Substitutions in a nanobody designed against an RNA polymerase alpha subunit C-terminal domain-containing protein from Sphingobacteriaceae

Target sequence: MPYAEIILNTPITGLEFSEEFKRKAMQLGFHSLTGLLEHQPSELLKFPGFGYRMLTEYISFMEKEKLGKYIMP

Starting nanobody (VHH) sequence: QVQLQESGGGLVQPGGSLRLSCAASGSISSSNIMGWYRQAPGKQREPVAISVDEDSTDYAEPVKGRFTISRDNAQNKVYLQMNSLKPEDTAVYYCWLFDYRTGRKSWGQGTQVTVSS

Here is the predicted structure of the unmutated complex.
């Protein structure tokens, strides 16, 4: 879908994430959702500073945008 | 579709332990995240522990080192072992499940944990 492609390629700083999420994502080198989607949720929890708050915000955003199907289990 | 039922809450003295259980009524898939939230009187519901799979977990900072989440996918259950309990742990504890591929969310009805001398 053109809408989904737009969201997936929008910089994380331009999406409706909390300021804390944006700051931590940038510190970890995650600039877009496609970077996050390269990792399973279990792998994301292993990055320093990417804990349950970061994971739940990310997954809730993806579900809200109907992009949860792109997350590798 | 998935119904969740908590058990194991109760009254315990500071320093004590409780083990909460949550039974799911259906099969748990690989896209199911499970966990525990709690809500103290007059406060917002807050995350306590999350389990992405049997080996991948994380915790809210106030409970790290004291609480342990585990899950038994064969029996469709998740547990919360709570040690070294403090009065500030007093809350209703909710089991939850989120299937991030379908968007389905489920909450249990909650179990009361009271830590008081």
């Amino acid at each position: 879908m053109p809408y989904a492609e737009i969201i997936l390629n929008t910089p994380i700083t331009g999406l409706e994430f909390s300021e804390e999420f944006k700051r931590k994502a940038m510190q970890l080198g995650f600039h877009s959702l496609t970077g996050l989607l390269e990792h399973q949720p279990s792998e994301l929890l292993k990055f320093p500073g990417f804990g349950y708050r970061m994971l739940t915000e990310y997954i809730s955003f993806m579900e809200k945008e109907k992009l949860g199907k792109y997350i590798m289990p | 579709q998935v119904q969740l039922q908590e058990s194991g809450g109760g009254l315990v003295q500071p320093g004590g332990s409780l083990r909460l259980s949550c039974a799911a009524s259906g099969s748990i898939s690989s896209s199911n995240i499970m966990g525990w939230y709690r809500q103290a009187p007059g406060k917002q519901r807050e995350p306590v522990a999350i389990s992405v799979d049997e080996d991948s977990t994380d915790y809210a900072e106030p409970v790290k080192g004291r609480f342990t989440i585990s899950r038994d996918n064969a029996q469709n259950k998740v547990y919360l072992q709570m040690n070294s309990l403090k009065p500030e742990d007093t809350a209703v504890y909710y089991c939850w499940l989120f299937d991030y591929r379908t968007g389905r969310k489920s909450w249990g009805q909650g179990t009361q944990v009271t830590v008081s001398s």

The site is a largely helical face of the target. It includes Pro41, Ser42 and Leu45, the stretch from Tyr52 to Glu63, and the tail from Gly68 to Pro73. Residues are numbered sequentially along each chain, not by an antibody scheme. All structures and binding effects described here are predicted by computation, and none is measured.

In the starting model, nanobody Pro47, Ile50, Asp58 and Ala60 gather around target Tyr52, with Asp58 hydrogen bonding to its backbone. In CDR2, Val52 covers target Pro41, Ser42 and Leu45. In CDR3, Phe98 and Tyr100 meet target Ile59, Arg101 hydrogen bonds to the backbone of target Lys69 and Ile71, and Lys105 forms a salt bridge with target Glu63. Substitutions are always in the nanobody, and each variant is compared with the parent sequence, the best design up to that point.

Changing threonine 57 to alanine in CDR2 gives a poorer predicted binder. Thr57 only grazes target Leu45, and the variant cannot be placed reliably. So small a contact does not explain the loss; the branched threonine may instead help shape the strand carrying Asp58.

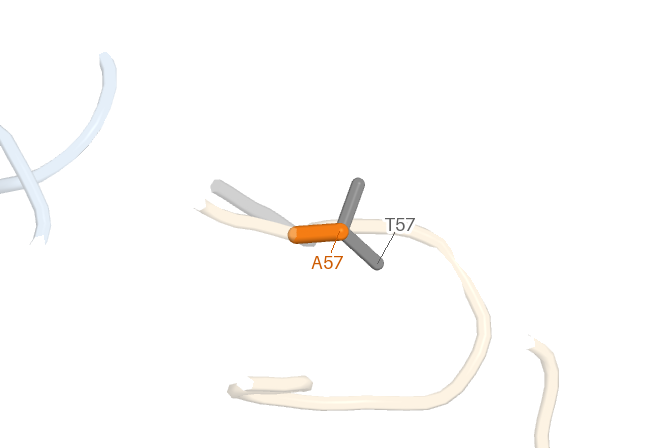
Threonine 57 to alanine, overlaid on the parent pose, with the old side chain gray, the new one orange and target residues blue in all close-ups, though none is near enough to appear here. In every panel, a dashed line is a polar contact in that particular model; the description keeps to bonds found in a majority of the models.

Glycine 103 to lysine, in CDR3, is computed to be unfavorable. The glycine makes marginal contact with target Glu63, which a lysine could in principle pair with, but no dependable complex emerges. The loop may need the compactness or backbone freedom of glycine.

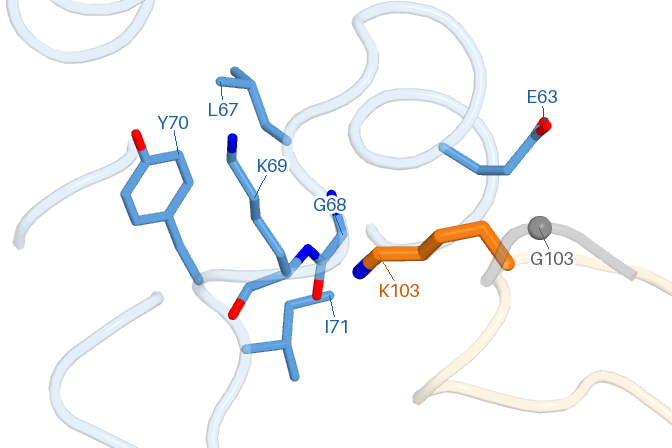
Glycine 103 to lysine, overlaid on the parent pose beside target Glu63, Gly68 and Lys69.

The variant combining aspartate 58 to isoleucine with arginine 101 to aspartate is inferior by the score. Both original residues hydrogen bond to the target backbone, Asp58 at Tyr52 and Arg101 at Lys69 and Ile71. Isoleucine has no polar side-chain group, and aspartate reverses the arginine's charge. The binding mode becomes uncertain, and either change could be responsible.

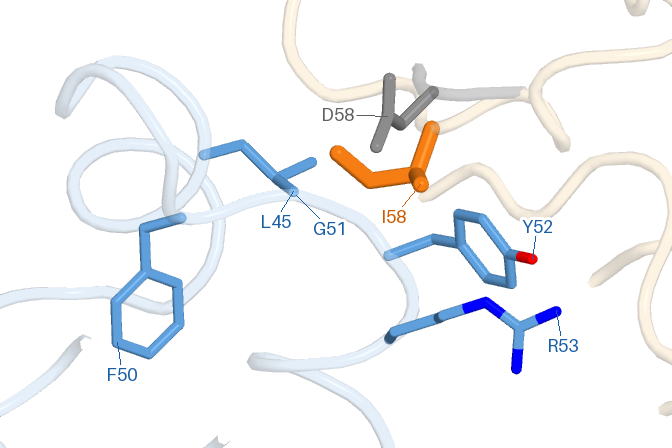
Aspartate 58 to isoleucine, overlaid on the parent pose near target Leu45, Gly51 and Tyr52.

With aspartate 58 to glutamate and tyrosine 100 to leucine, the nanobody is expected to be a weaker binder, and its position is unresolved. Glutamate keeps the charge but may overreach the backbone of target Tyr52. Leucine offers less surface than the ring that spans target Pro41, Ile59 and Ile71. The two effects cannot be separated.

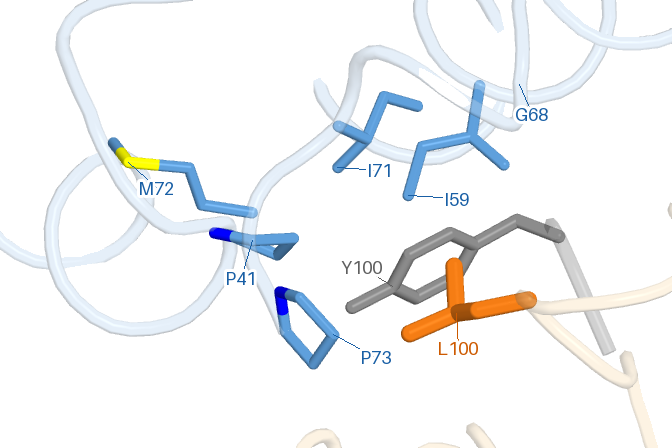
Tyrosine 100 to leucine, overlaid on the parent pose among target Pro41, Ile59 and Ile71.

The modelled interface deteriorates when aspartate 53 is changed to arginine in CDR2. Asp53 barely reaches target Ser42, yet the variant has no well-defined placement. The direct contacts offer little explanation, although a long, positive side chain might disturb the loop next to Val52.

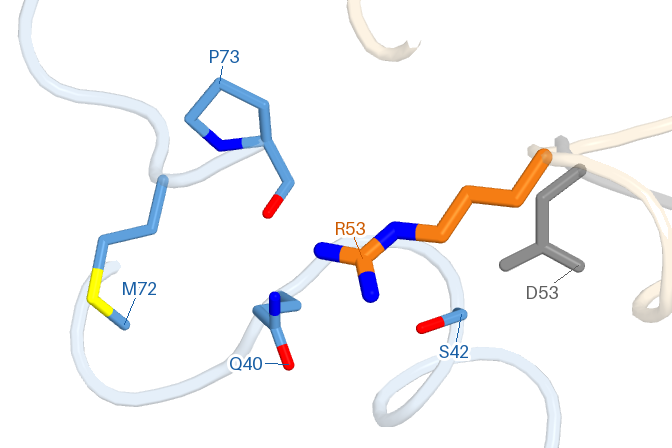
Aspartate 53 to arginine, overlaid on the parent pose near target Gln40 and Ser42.

Serine 31 to glutamine in CDR1, together with serine 56 to threonine in CDR2, yields a far better predicted binder. Gln31 rests against target Pro73, which the serine hardly reached. Nanobody Thr56 keeps the contact with target Ser42 and adds Leu45, plausibly through its extra methyl group. Elsewhere, nanobody Ile33, Ile50 and Phe98 gain contacts with target Pro41, Leu55 and Gly68, respectively. Phe98 leaves target Glu63, Tyr100 leaves target Ile59, and Arg101 loses its bond to target Lys69. Broader packing seems to outweigh these losses, though neither substitution can be credited alone. Both enter the parent sequence.

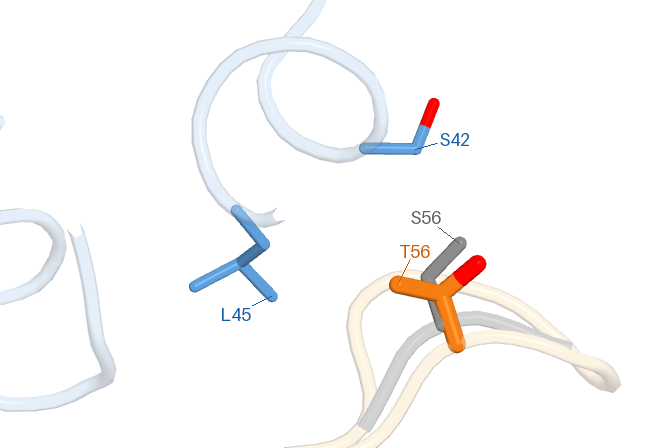
Serine 56 to threonine, with target Ser42 and Leu45.

Replacing glycine 103 with valine is computed to be strongly unfavorable. Valine presses against target Gly68 and Lys69, which the glycine only skims. However, nanobody Phe98 loses target Gly68, Tyr100 loses Met72, and Lys105 loses Ile59. Taken with the lysine variant, this suggests that a side chain here disturbs the seating of CDR3.

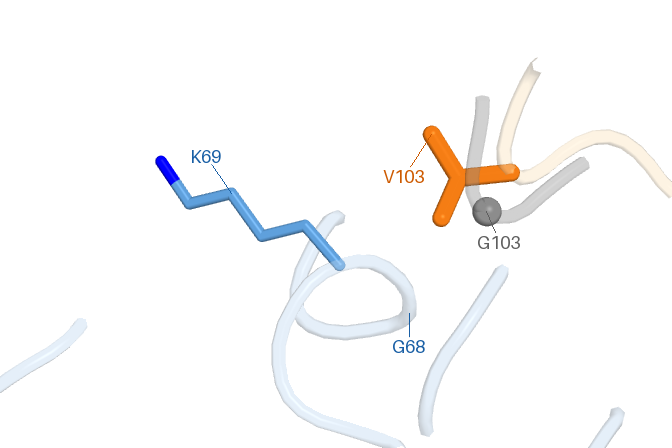
Glycine 103 to valine, with target Gly68 and Lys69.

A variant carrying phenylalanine 98 to serine and tyrosine 100 to leucine is expected to be a much weaker binder. In the parent, Phe98 covers target Ile59, Gly68 and Ile71, while Tyr100 covers Pro41, Ile71, Met72 and Pro73. Without the two rings, no convincing complex is found. This largely nonpolar patch probably needs broad side chains, although the share of each ring is unknown.

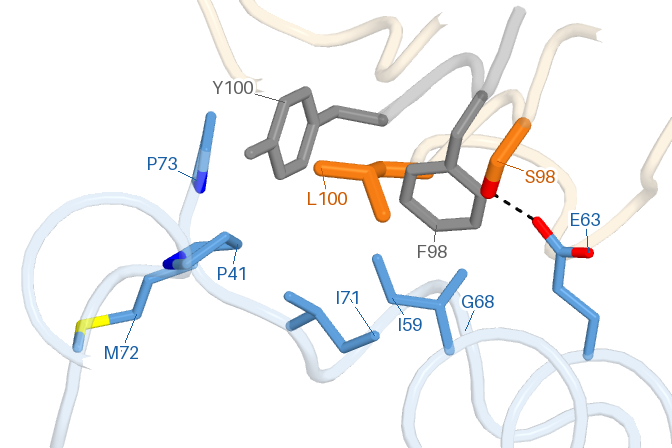
Phenylalanine 98 to serine and tyrosine 100 to leucine, with target Pro41, Ile59, Gly68 and Ile71 to Pro73.

For threonine 102 to leucine, in CDR3, the modelled interface improves. Both residues make only glancing contact with target Lys69, so the contacts do not account for the gain. Leu102 is carried forward in the parent sequence.

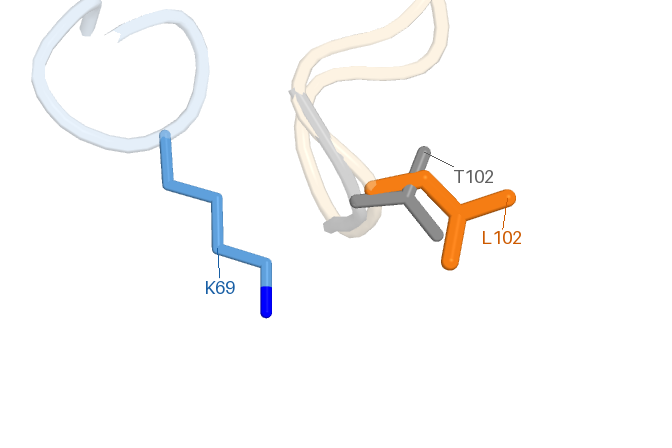
Threonine 102 to leucine, with target Lys69.

Arginine 101 to alanine combined with lysine 105 to glutamate is superior by the score. By this stage Arg101 merely brushes target Lys69, as does the alanine. Lys105 lies against target Ile59 and Glu63 and hydrogen bonds with Ser60 and, through backbone, Glu63. Glu105 touches Ser60 and Glu63 without those bonds and brings like charges together, which is normally a cost. Meanwhile, framework Tyr37 and Pro47 gain contact with target Thr56, and Trp96 of CDR3 with target Ile59. This added packing may explain the benefit, which cannot be assigned to either substitution. The parent sequence takes on both.

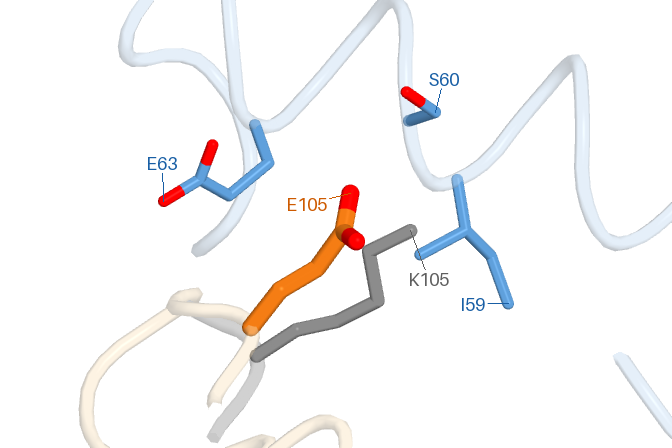
Lysine 105 to glutamate, with target Ile59, Ser60 and Glu63.

Glutamine 31 to phenylalanine with tryptophan 96 to lysine makes a much poorer predicted binder, with no settled orientation on the target. The parent's Gln31 meets target Pro73, and its Trp96 meets target Ile59. A charged amine is a poor match for isoleucine, and phenylalanine may be too bulky at the edge of the site, but neither is tested alone.

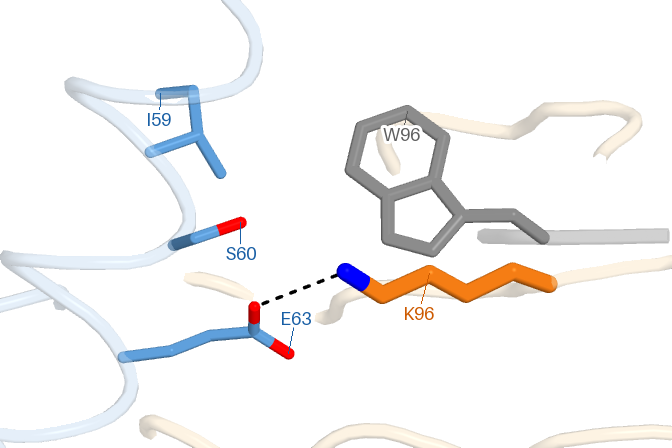
Tryptophan 96 to lysine, with target Ile59, Ser60 and Glu63.

The substitution of glutamate 105 to histidine is inferior by the score. Histidine removes the like-charge pairing, hydrogen bonds with target Glu63, and touches Ile59 in place of Ser60. However, nanobody Tyr37 and Pro47 lose target Thr56, and Ile50 loses target Leu55. As in the comparison with lysine, packing along this helix appears to matter more than local hydrogen bonds.

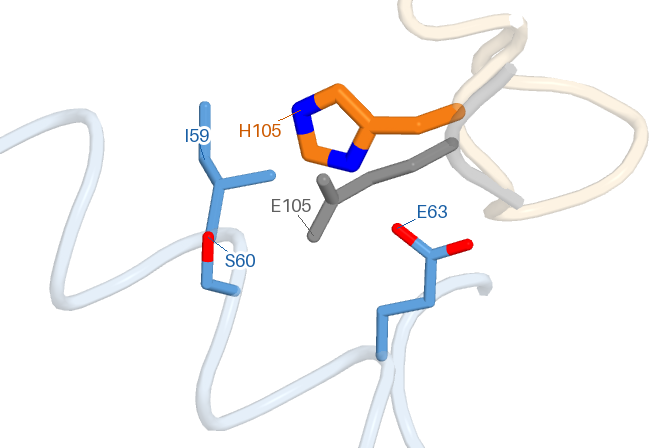
Glutamate 105 to histidine, with target Ile59, Ser60 and Glu63.

Isoleucine 33 to arginine, in CDR1, causes the modelled interface to deteriorate sharply. Ile33 sits against target Pro41, and with arginine the complex cannot be modelled with confidence. A long, charged side chain probably fits badly into this nonpolar contact.

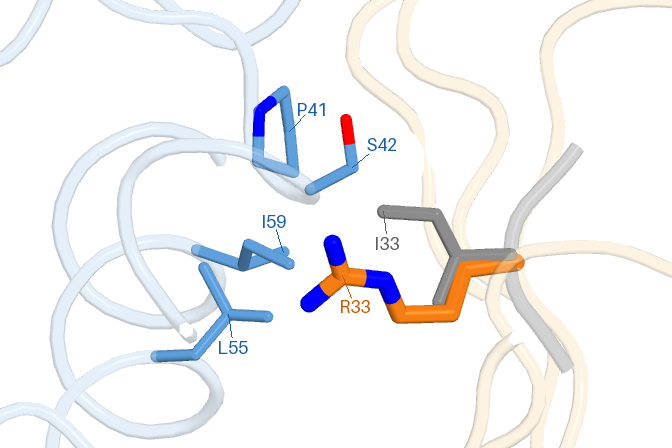
Isoleucine 33 to arginine, overlaid on the parent pose near target Pro41, Leu55 and Ile59.

When tryptophan 96 is changed to methionine, the variant is expected to be a weaker binder. Trp96 lies on target Ile59, whereas methionine makes no consistent target contact. Nanobody Ile33 and Glu105 pick up contacts with Ile59, and Glu105 loses target Ser60. Nonpolar character alone seems insufficient; the size and rigidity of the indole ring probably matter.

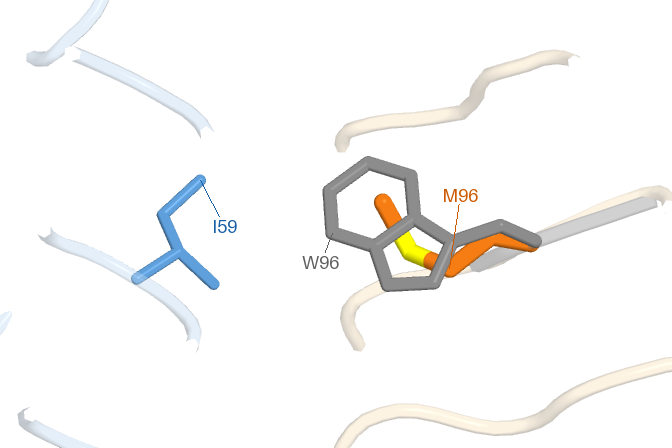
Tryptophan 96 to methionine, with target Ile59.

The pairing of aspartate 58 to asparagine and phenylalanine 98 to tyrosine is computed to be highly unfavorable, and the docking arrangement is left in doubt. Asparagine removes the charge from a residue that contacts target Leu45 and bonds to the Tyr52 backbone. Tyrosine adds a hydroxyl to the ring lying against target Ile59, Gly68 and Ile71. Both changes are conservative, so at least one position appears to be finely fitted.

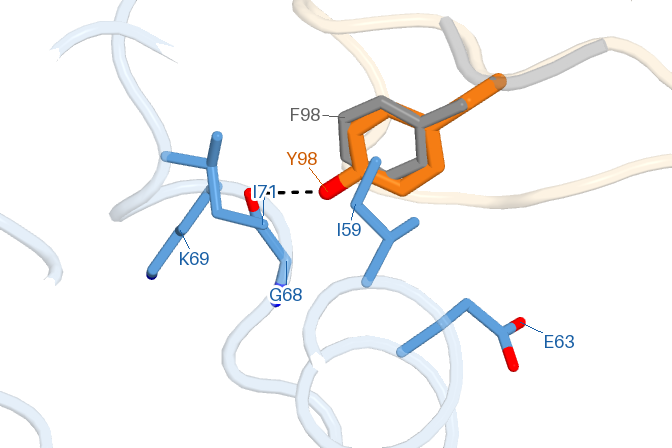
Phenylalanine 98 to tyrosine, with target Ile59, Gly68 and Ile71.

Threonine 56 to histidine with aspartate 58 to phenylalanine produces a far poorer predicted binder, for which no reliable complex is obtained. Two rings replace the compact residues that meet target Ser42, Leu45 and Tyr52, and phenylalanine cannot make a side-chain hydrogen bond to the Tyr52 backbone. Crowding, the missing bond or both could be the cause.

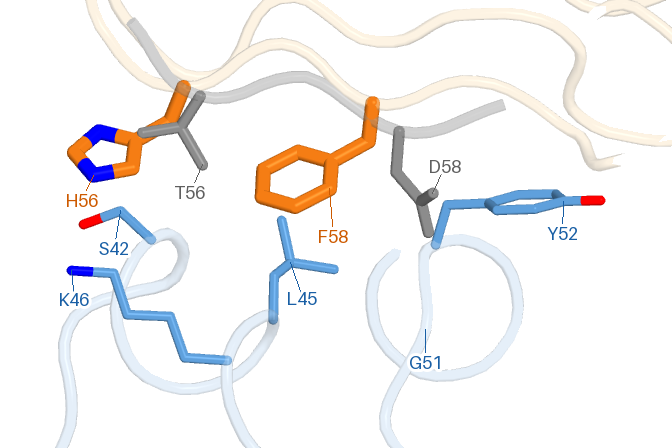
Threonine 56 to histidine and aspartate 58 to phenylalanine, with target Ser42, Leu45 and Tyr52.

The best design overall carries Gln31, Thr56, Ala101, Leu102 and Glu105. It is a far better predicted binder than the starting nanobody, and its interface is modelled with confidence. That model also includes a salt bridge from nanobody Arg104 to target Glu63, which may offset the nearby Glu105.

Final sequence: QVQLQESGGGLVQPGGSLRLSCAASGSISSQNIMGWYRQAPGKQREPVAISVDEDTTDYAEPVKGRFTISRDNAQNKVYLQMNSLKPEDTAVYYCWLFDYALGRESWGQGTQVTVSS

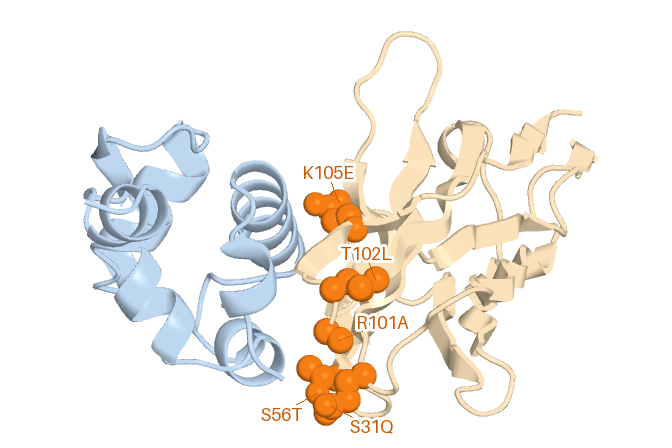
The final complex, with the target pale blue, the nanobody pale orange and the side chains that differ from the start shown as orange spheres.

The predictions favor broad, close packing across this target. Its Ile59 and tail are covered by the nanobody's aromatic Trp96, Phe98 and Tyr100, with Gln31 reaching target Pro73. Target Pro41, Ser42 and Leu45 suit compact side chains such as Ile33, Val52 and Thr56. Target Tyr52, Leu55 and Thr56 are met by nanobody Tyr37, Pro47, Ile50 and Ala60, while Asp58 bonds to the Tyr52 backbone. Every variant replacing Asp58 fares worse, although each carries a second substitution.

The predictions also favor keeping nanobody Asp53, Thr57 and Gly103 despite their minimal contacts, and leucine over threonine at 102. They weigh against arginine at 33, smaller residues in place of the CDR3 rings, and added hydrogen bonds to target Glu63 that come at the expense of packing along the helix.